Mutating an antibody Fv against a bacterial Dabb family protein

A histidine on one helix of the target, a bacterial Dabb family protein, lies at the heart of this site, ringed by aromatic side chains of the starting antibody. Every structure and binding outcome here comes from prediction, and nothing has been measured.

Target sequence: MLEHIVLFRFKPETTAYTKQKIVEDLLALKGKVPSIIDISAGPNFSDRNQGYEYGLVVRFADRQGLDSYQVHPDHQHIVHDLIRPSLADILAVDYEFPN

Starting Fv: VH: EVQLVESGGGLVKPGGSLRLSCAASGYTISKYYMHWVRQAPGKGLEWIGYIGGEGGYKHYNEKFKTRFTISVDKAKNSAYLQMNSLRAEDTAVYYCTRVDYEVFSPDYWGQGTLVTVSS VL: DIQMTQSPSSLSASVGDRVTITCRASEDIGILLAWYQQKPGKVPKLLIYDTNNLHTGVPSRFSGTGSGTDYTLTISSLQPEDVATYFCQQSTSKPWTFGQGTKLEIK

This is the structural model for those sequences.
Amino acid sequence: MLEHIVLFRFKPETTAYTKQKIVEDLLALKGKVPSIIDISAGPNFSDRNQGYEYGLVVRFADRQGLDSYQVHPDHQHIVHDLIRPSLADILAVDYEFPN
Amino acid sequence: EVQLVESGGGLVKPGGSLRLSCAASGYTISKYYMHWVRQAPGKGLEWIGYIGGEGGYKHYNEKFKTRFTISVDKAKNSAYLQMNSLRAEDTAVYYCTRVDYEVFSPDYWGQGTLVTVSS
Amino acid sequence: DIQMTQSPSSLSASVGDRVTITCRASEDIGILLAWYQQKPGKVPKLLIYDTNNLHTGVPSRFSGTGSGTDYTLTISSLQPEDVATYFCQQSTSKPWTFGQGTKLEIK
């Protein structure tokens, strides 16, 4: 099993609409990317957030599942056209764990 | 051994058209974005736009949107830049570049093809 | 459009020198700043992406730093093969824009 965790810090000018669209489009990947076991995303309500406003968690069976997700056209579109242009910063955590 | 090779440049009169080609090898273009960038003589680099490797997602610098069209042919592992209504200021070396989602910057560049627009 | 202003426009330095080149954006661009090296007669090469990440195969003497509107490329110990034009590029806002370049020479 593999957890792919991403935290987003958005630019000040990124609108609430854009943030919501990013979350909706990421969650919609569940039906488009076969390797996704589970996916969740949403606003970070922690006081200790260090400015990371949103989180994403995606679960895969293995690294091959993560690789196929990363190159999937619909994922690439969201990243290239929505996420990357809207970010001030990004932090990713990838780790494997027993089934 | 990622390689990008531009071709189709040359001399054209104002108002003319050219189609530039970008042949990719060492990777599958459908898995990456292709961008076009140009550099006029003695000038800086100027971004033209991009197309996703599957051909559906594209965006243009508004400066070129009405005259330039980017396309891909997955079967030929190639991208194209159609340039219409060419002007003297379009004289430049034209590059195709690869952009992957993680790097989010042109990571491989072709050698460029020269377009000269002159009466 | 976001304007990218580099300084200096050219510089000359000796082998072993620490060299710094700056890039200033007309508005906040966050982390999405890349640096390129273009040697005479060659195609551009990506050195650094996301402000401070070295691209594969780039020597560790190259580094990047910055945030907001101000970014710096540093060469910790200049080598003869580093003769090139260096330029920055932002990918935060479309159109993507490039700095005008800094020509680096030895001597």

Antibody residues are marked HC (heavy chain) or LC (light chain) and numbered sequentially along each chain; unmarked residues belong to the target. Each design is built on, and compared with, the best so far, called the parent sequence.

1. LC Thr92Ser removes a methyl group from a CDR-L3 residue that packs against target Lys11. The design is predicted to bind more tightly and becomes the parent sequence. Serine hydrogen bonds to Lys11, perhaps because the smaller, unbranched side chain can orient its hydroxyl more freely.

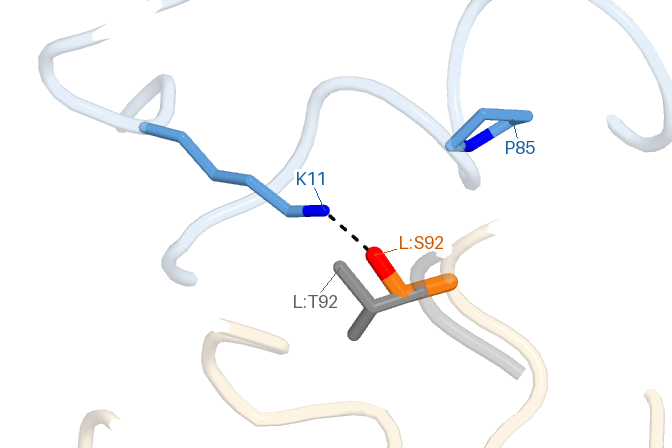
LC Thr92Ser beside target Lys11 and Pro85, with the old side chain gray, the new one orange and target residues blue. These views use one predicted model apiece and draw its polar contacts as dashes; some don't hold up in repeat predictions, and the text doesn't count them.

2. LC Ser92Tyr puts a phenol ring in place of the serine that bonds to Lys11. Predicted affinity falls, so serine stays. Tyrosine packs on Lys11, bonds to it through the backbone and also hydrogen bonds to Glu13, while CDR-H3 contacts shift. The ring's bulk may cost more than these contacts return.

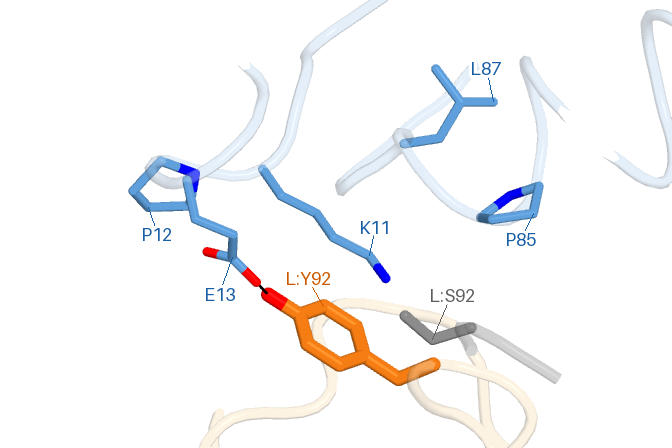
LC Ser92Tyr with target Lys11, Glu13 and Pro85.

3. LC Asp50Gln neutralizes a CDR-L2 residue that forms a salt bridge with target Arg84. The design is expected to be a much weaker binder and is dropped. No reliable bound structure emerges, but an amide cannot balance the arginine's charge, which plausibly explains the loss.

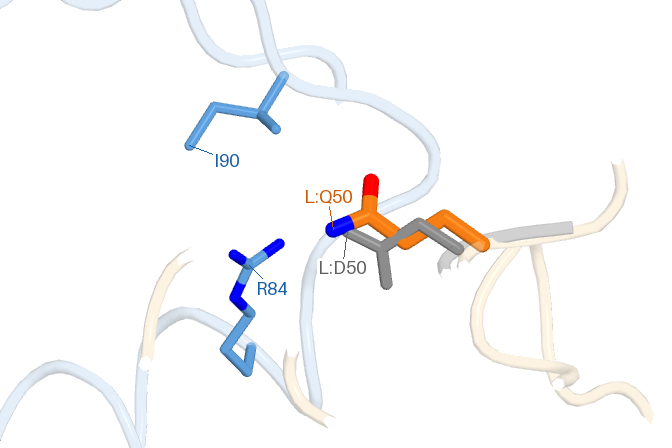
LC Asp50Gln with target Arg84 and Ile90.

4. HC Tyr50Met replaces a CDR-H2 tyrosine that packs on His80, the central histidine, and hydrogen bonds to Asp81. It comes out ahead in the prediction and is carried forward. Methionine keeps only the His80 packing, but HC Tyr33 now bonds to His80 and HC Tyr57 packs on Gln76 and His80. Although contacts with Pro73 and the HC Lys31 bond to Gln76 are lost, the flexible side chain may let its neighbors settle better against the helix.

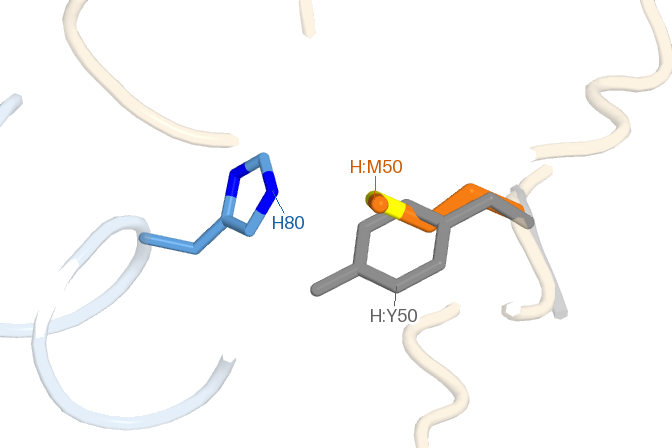
HC Tyr50Met with target His80, the old binder laid onto the new pose.

5. LC Ser92His offers Lys11 an imidazole instead of the serine hydroxyl. Predicted affinity falls sharply, and the parent sequence stands. Histidine still bonds to Lys11, and both packs on Pro85 and bonds to its backbone. However, LC Ile31 loses its packing and backbone hydrogen bond with Ala88, suggesting that the ring displaces nearby CDR-L1.

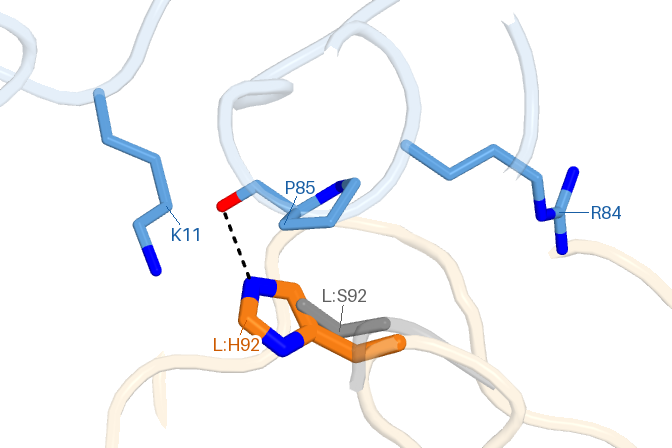
LC Ser92His with target Lys11, Arg84 and Pro85.

6. HC Glu54Ser shortens a CDR-H2 residue that rests against target Val71. Predicted affinity is about the same, and glutamate is retained. Serine makes no consistent contact, while HC Glu102 gains a hydrogen bond to Gln70. The Val71 contact seems to be worth little.

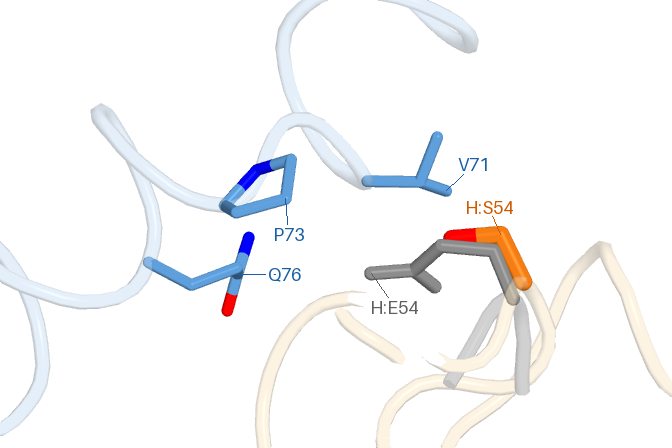
HC Glu54Ser with target Val71, Pro73 and Gln76.

7. LC Ser92Trp swaps Lys11's hydrogen-bonding partner for an indole. This design is predicted to bind far more weakly and is set aside. Its placement on the target is too uncertain to read contacts from, though crowding is a likely cause.

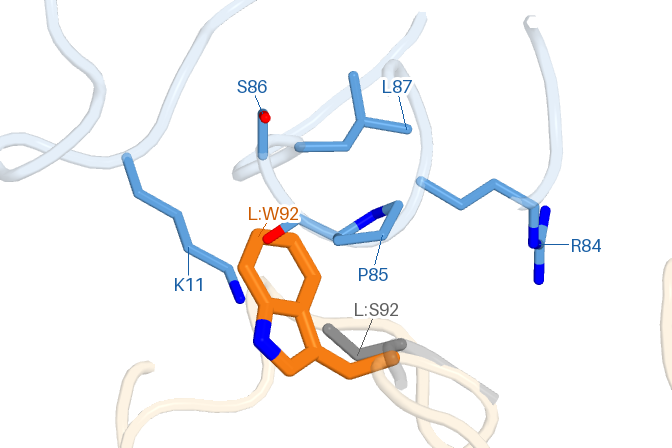
LC Ser92Trp laid onto the parent's pose, with target Lys11 and Arg84 through Leu87.

8. HC Phe104Leu alters a CDR-H3 residue that lies against Val79, His80 and Arg84. The prediction shows no real difference, so phenylalanine remains. Leucine gives up Val79 but still packs on His80 and Arg84, which suggests that hydrophobic cover is enough without an aromatic ring.

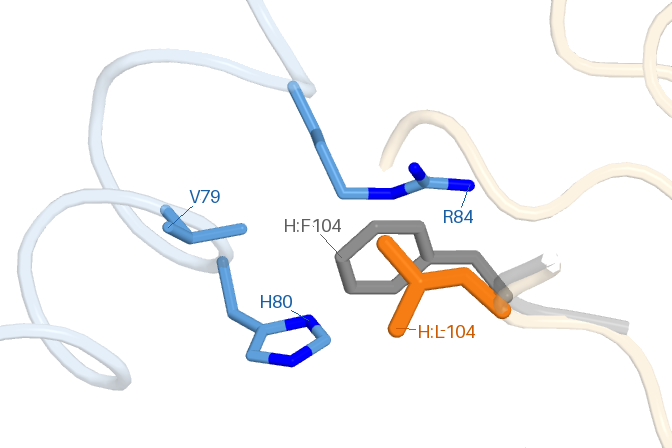
HC Phe104Leu with target Val79, His80 and Arg84.

9. HC Glu102Asp shortens a CDR-H3 acid that sits near the like charge of target Asp94. The design comes out level in the prediction and is not adopted. Aspartate avoids that close approach and hydrogen bonds to Gln70. The contacts do not explain why this brings no gain.

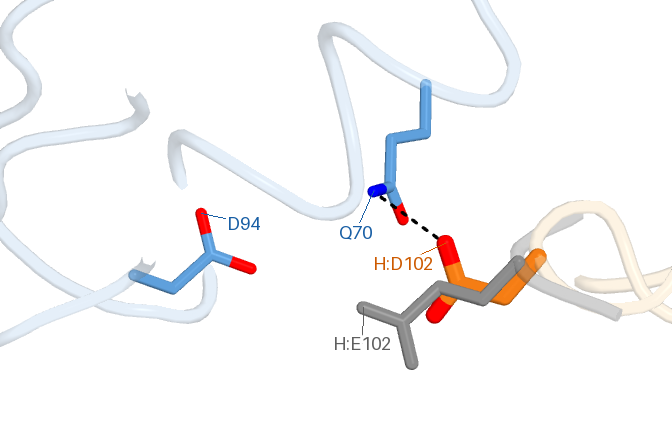
HC Glu102Asp with target Gln70 and Asp94.

10. HC Gly56Arg adds a long, basic side chain where CDR-H2 only grazes Pro73. The design is expected to be a weaker binder, and glycine stays. Arginine forms a salt bridge with Asp74, and HC Lys31 and HC Glu54 gain contacts. But HC Tyr33 loses its bond to His80, and HC Tyr57 leaves Gln76 and His80, so contacts at the edge apparently come at the center's expense.

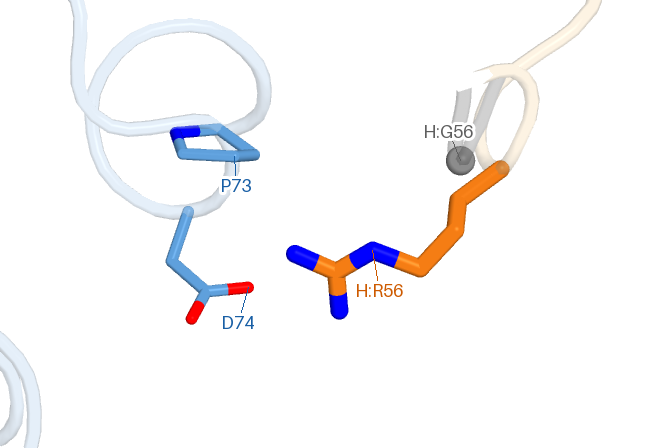
HC Gly56Arg with target Pro73 and Asp74, the old binder laid onto the new pose.

11. LC Leu32Phe enlarges a CDR-L1 residue that packs on Arg84 and Leu87. Predicted affinity rises, making this the new parent sequence. Phenylalanine keeps those contacts and reaches Ile90, although LC Ile31 stops packing on Ala88. The ring probably fills this hydrophobic patch better, and a flat aromatic face generally suits an arginine neighbor.

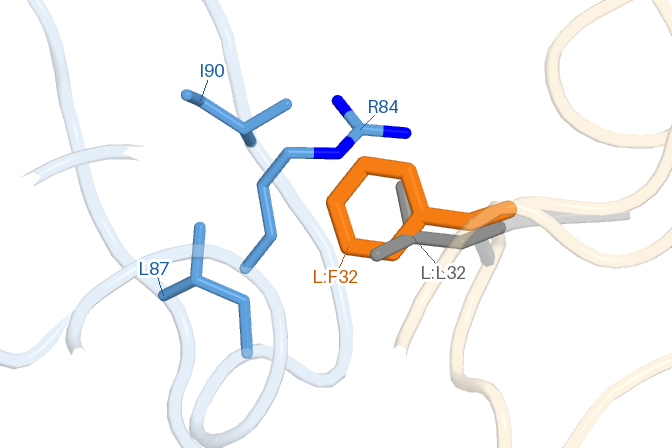
LC Leu32Phe with target Arg84, Leu87 and Ile90.

12. LC Ser92Pro exchanges the hydroxyl that bonds to Lys11 for a rigid ring. It comes out behind in the prediction and is discarded. Proline merely brushes His80, Arg84 and Pro85. LC Lys94 gains a bond to the His80 backbone, but the Lys11 bond is gone, as is the LC Ser91 backbone bond to Arg84. Compactness alone seems insufficient here.

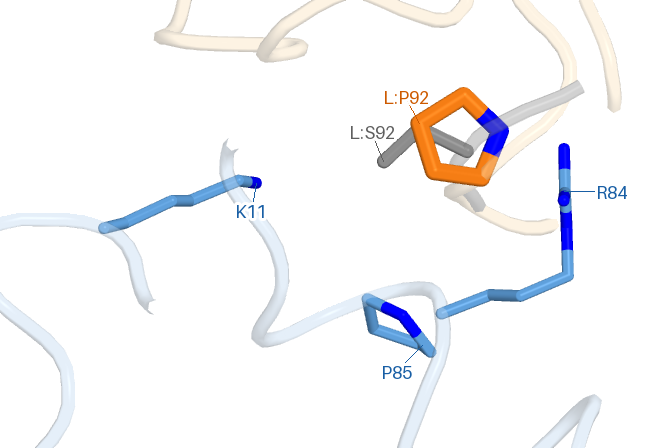
LC Ser92Pro with target Lys11, Arg84 and Pro85.

13. LC Ser92Glu places an acid where serine bonds to Lys11. Predicted affinity falls steeply, leaving the parent sequence unchanged. The modelled complex is unreliable, so the cause is uncertain. Glutamate could in principle pair with the lysine, but it may be too long or be repelled by target Glu13.

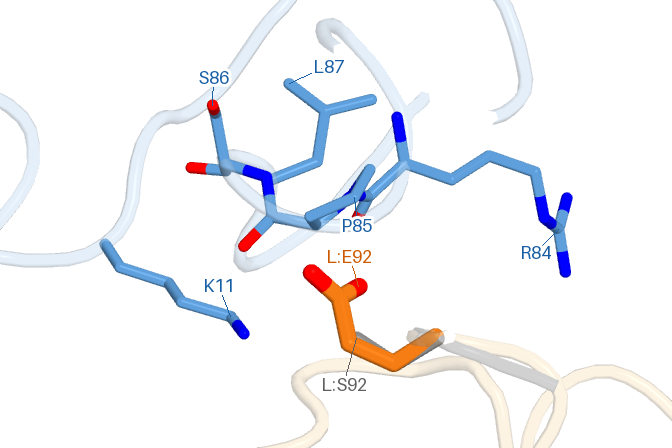
LC Ser92Glu laid onto the parent's pose, with target Lys11 and Arg84 through Leu87.

14. HC Phe104Tyr adds a hydroxyl to the ring covering Val79, His80 and Arg84. The design is predicted to bind about as tightly as before and is not kept. Tyrosine packs on the same residues, and its hydroxyl appears to find no partner.

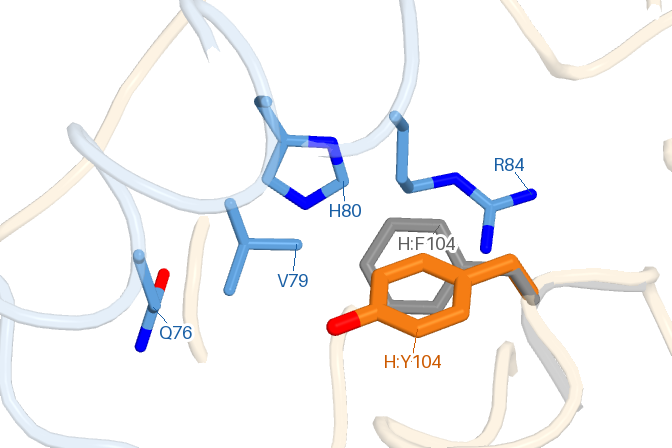
HC Phe104Tyr with target Gln76, Val79, His80 and Arg84.

15. LC Gly30Lys introduces a side chain where CDR-L1 lightly touches Lys11, Leu87 and Ala88. The design falls far behind in the prediction, and glycine is kept. No dependable binding geometry is found. Lysine might crowd the target, repel Lys11 or disturb a loop shape that needs glycine.

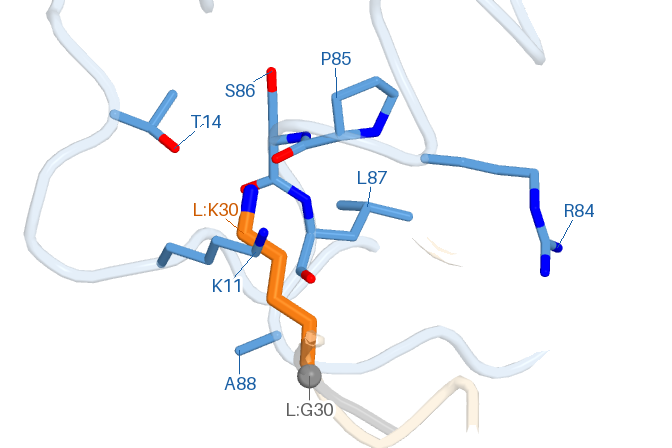
LC Gly30Lys laid onto the parent's pose, with target Lys11, Leu87, Ala88 and their neighbors.

16. HC Tyr33Glu replaces a CDR-H1 tyrosine that packs on and hydrogen bonds to both Gln76 and His80. The design is expected to be a stronger binder and takes over as the parent sequence. Glutamate lets go of Gln76 but keeps both kinds of contact with His80. LC Lys94 gains a bond to His80 and HC Tyr57 packs on Asp81, while HC Met50 loses its His80 contact. A carboxylate may be the better partner for the imidazole, especially if the histidine is partly protonated.

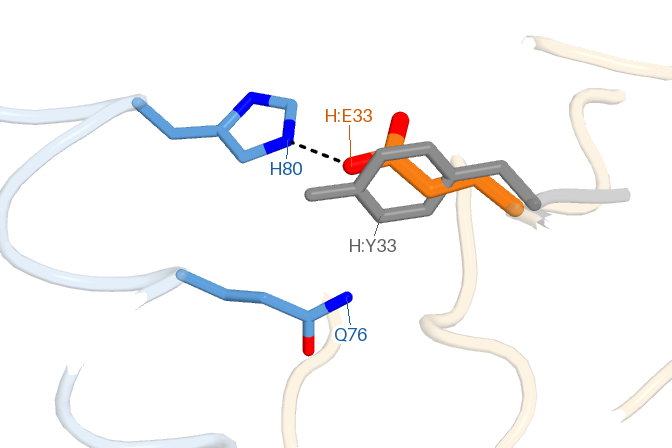
HC Tyr33Glu with target Gln76 and His80.

17. LC Ser93Asp adds a charge to a CDR-L3 residue in marginal contact with Pro85. Predicted affinity hardly moves, so serine remains. Aspartate packs on Pro85, but the proline ring offers a carboxylate little in return.

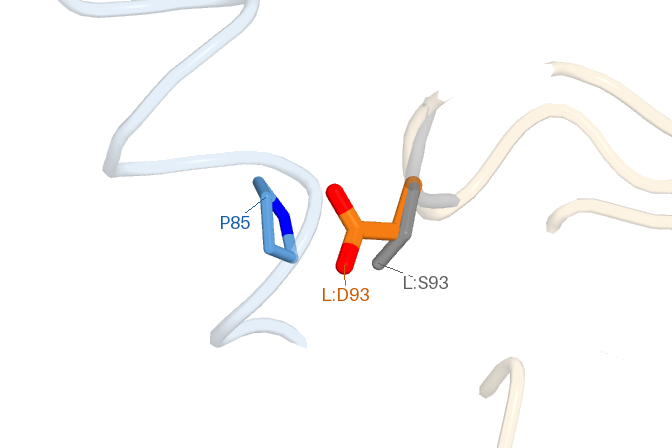
LC Ser93Asp with target Pro85.

18. HC Glu54Arg reverses the charge of a residue that now only skims Val71. The design ties with the parent sequence in the prediction and is not adopted. Arginine packs on Val71, and, as with serine, the result suggests a tolerant position at the rim.

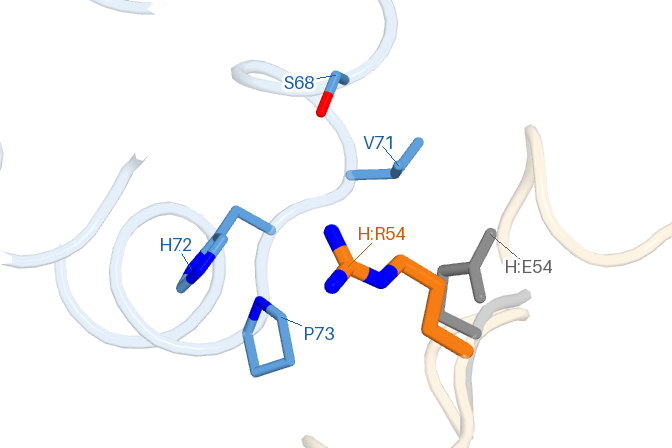
HC Glu54Arg with target Ser68, Val71, His72 and Pro73.

The best overall is design 16, which combines LC Thr92Ser, HC Tyr50Met, LC Leu32Phe and HC Tyr33Glu. It is predicted to bind far more tightly than the starting Fv, and its interface is modelled with confidence.

Final Fv: VH: EVQLVESGGGLVKPGGSLRLSCAASGYTISKYEMHWVRQAPGKGLEWIGMIGGEGGYKHYNEKFKTRFTISVDKAKNSAYLQMNSLRAEDTAVYYCTRVDYEVFSPDYWGQGTLVTVSS VL: DIQMTQSPSSLSASVGDRVTITCRASEDIGIFLAWYQQKPGKVPKLLIYDTNNLHTGVPSRFSGTGSGTDYTLTISSLQPEDVATYFCQQSSSKPWTFGQGTKLEIK

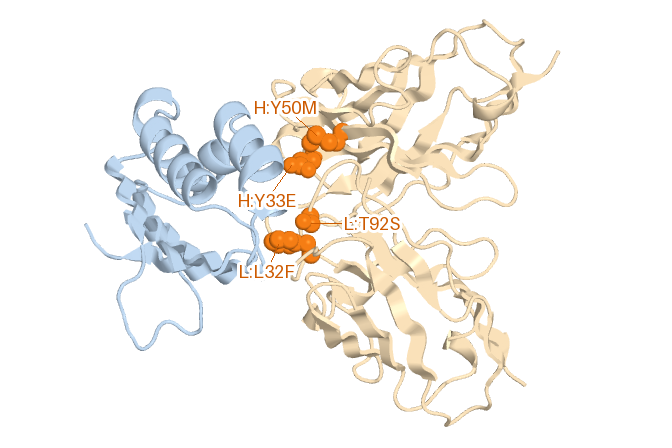
The whole final complex, with the target pale blue, the binder pale orange and side chains that differ from the start as orange spheres.

Against this target, the predictions favor a binder centered on His80 and Arg84. Around His80 they favor an acid at HC 33, methionine over tyrosine at HC 50, and hydrophobic cover at HC 104, where phenylalanine, leucine and tyrosine fare alike. HC Tyr57 lies along the same helix, and LC Lys94 bonds to His80 and pairs with Asp81. Around Arg84 they favor an aromatic ring at LC 32 that also reaches Leu87 and Ile90, with LC Ser91 supplying hydrogen bonds. Aspartate is preferred to glutamine at LC 50, although its salt bridge is not evident in the final model. Facing Lys11, a small hydrogen-bonding serine at LC 92 does best.

The predictions argue against bulky, acidic or proline side chains at LC 92, and against long basic ones in place of LC Gly30 or HC Gly56. The mutations tried at HC 54, HC 102 and LC 93 make little difference. A new contact at the rim is a poor trade when it loosens the hold on His80 or the backbone pairing with Ala88.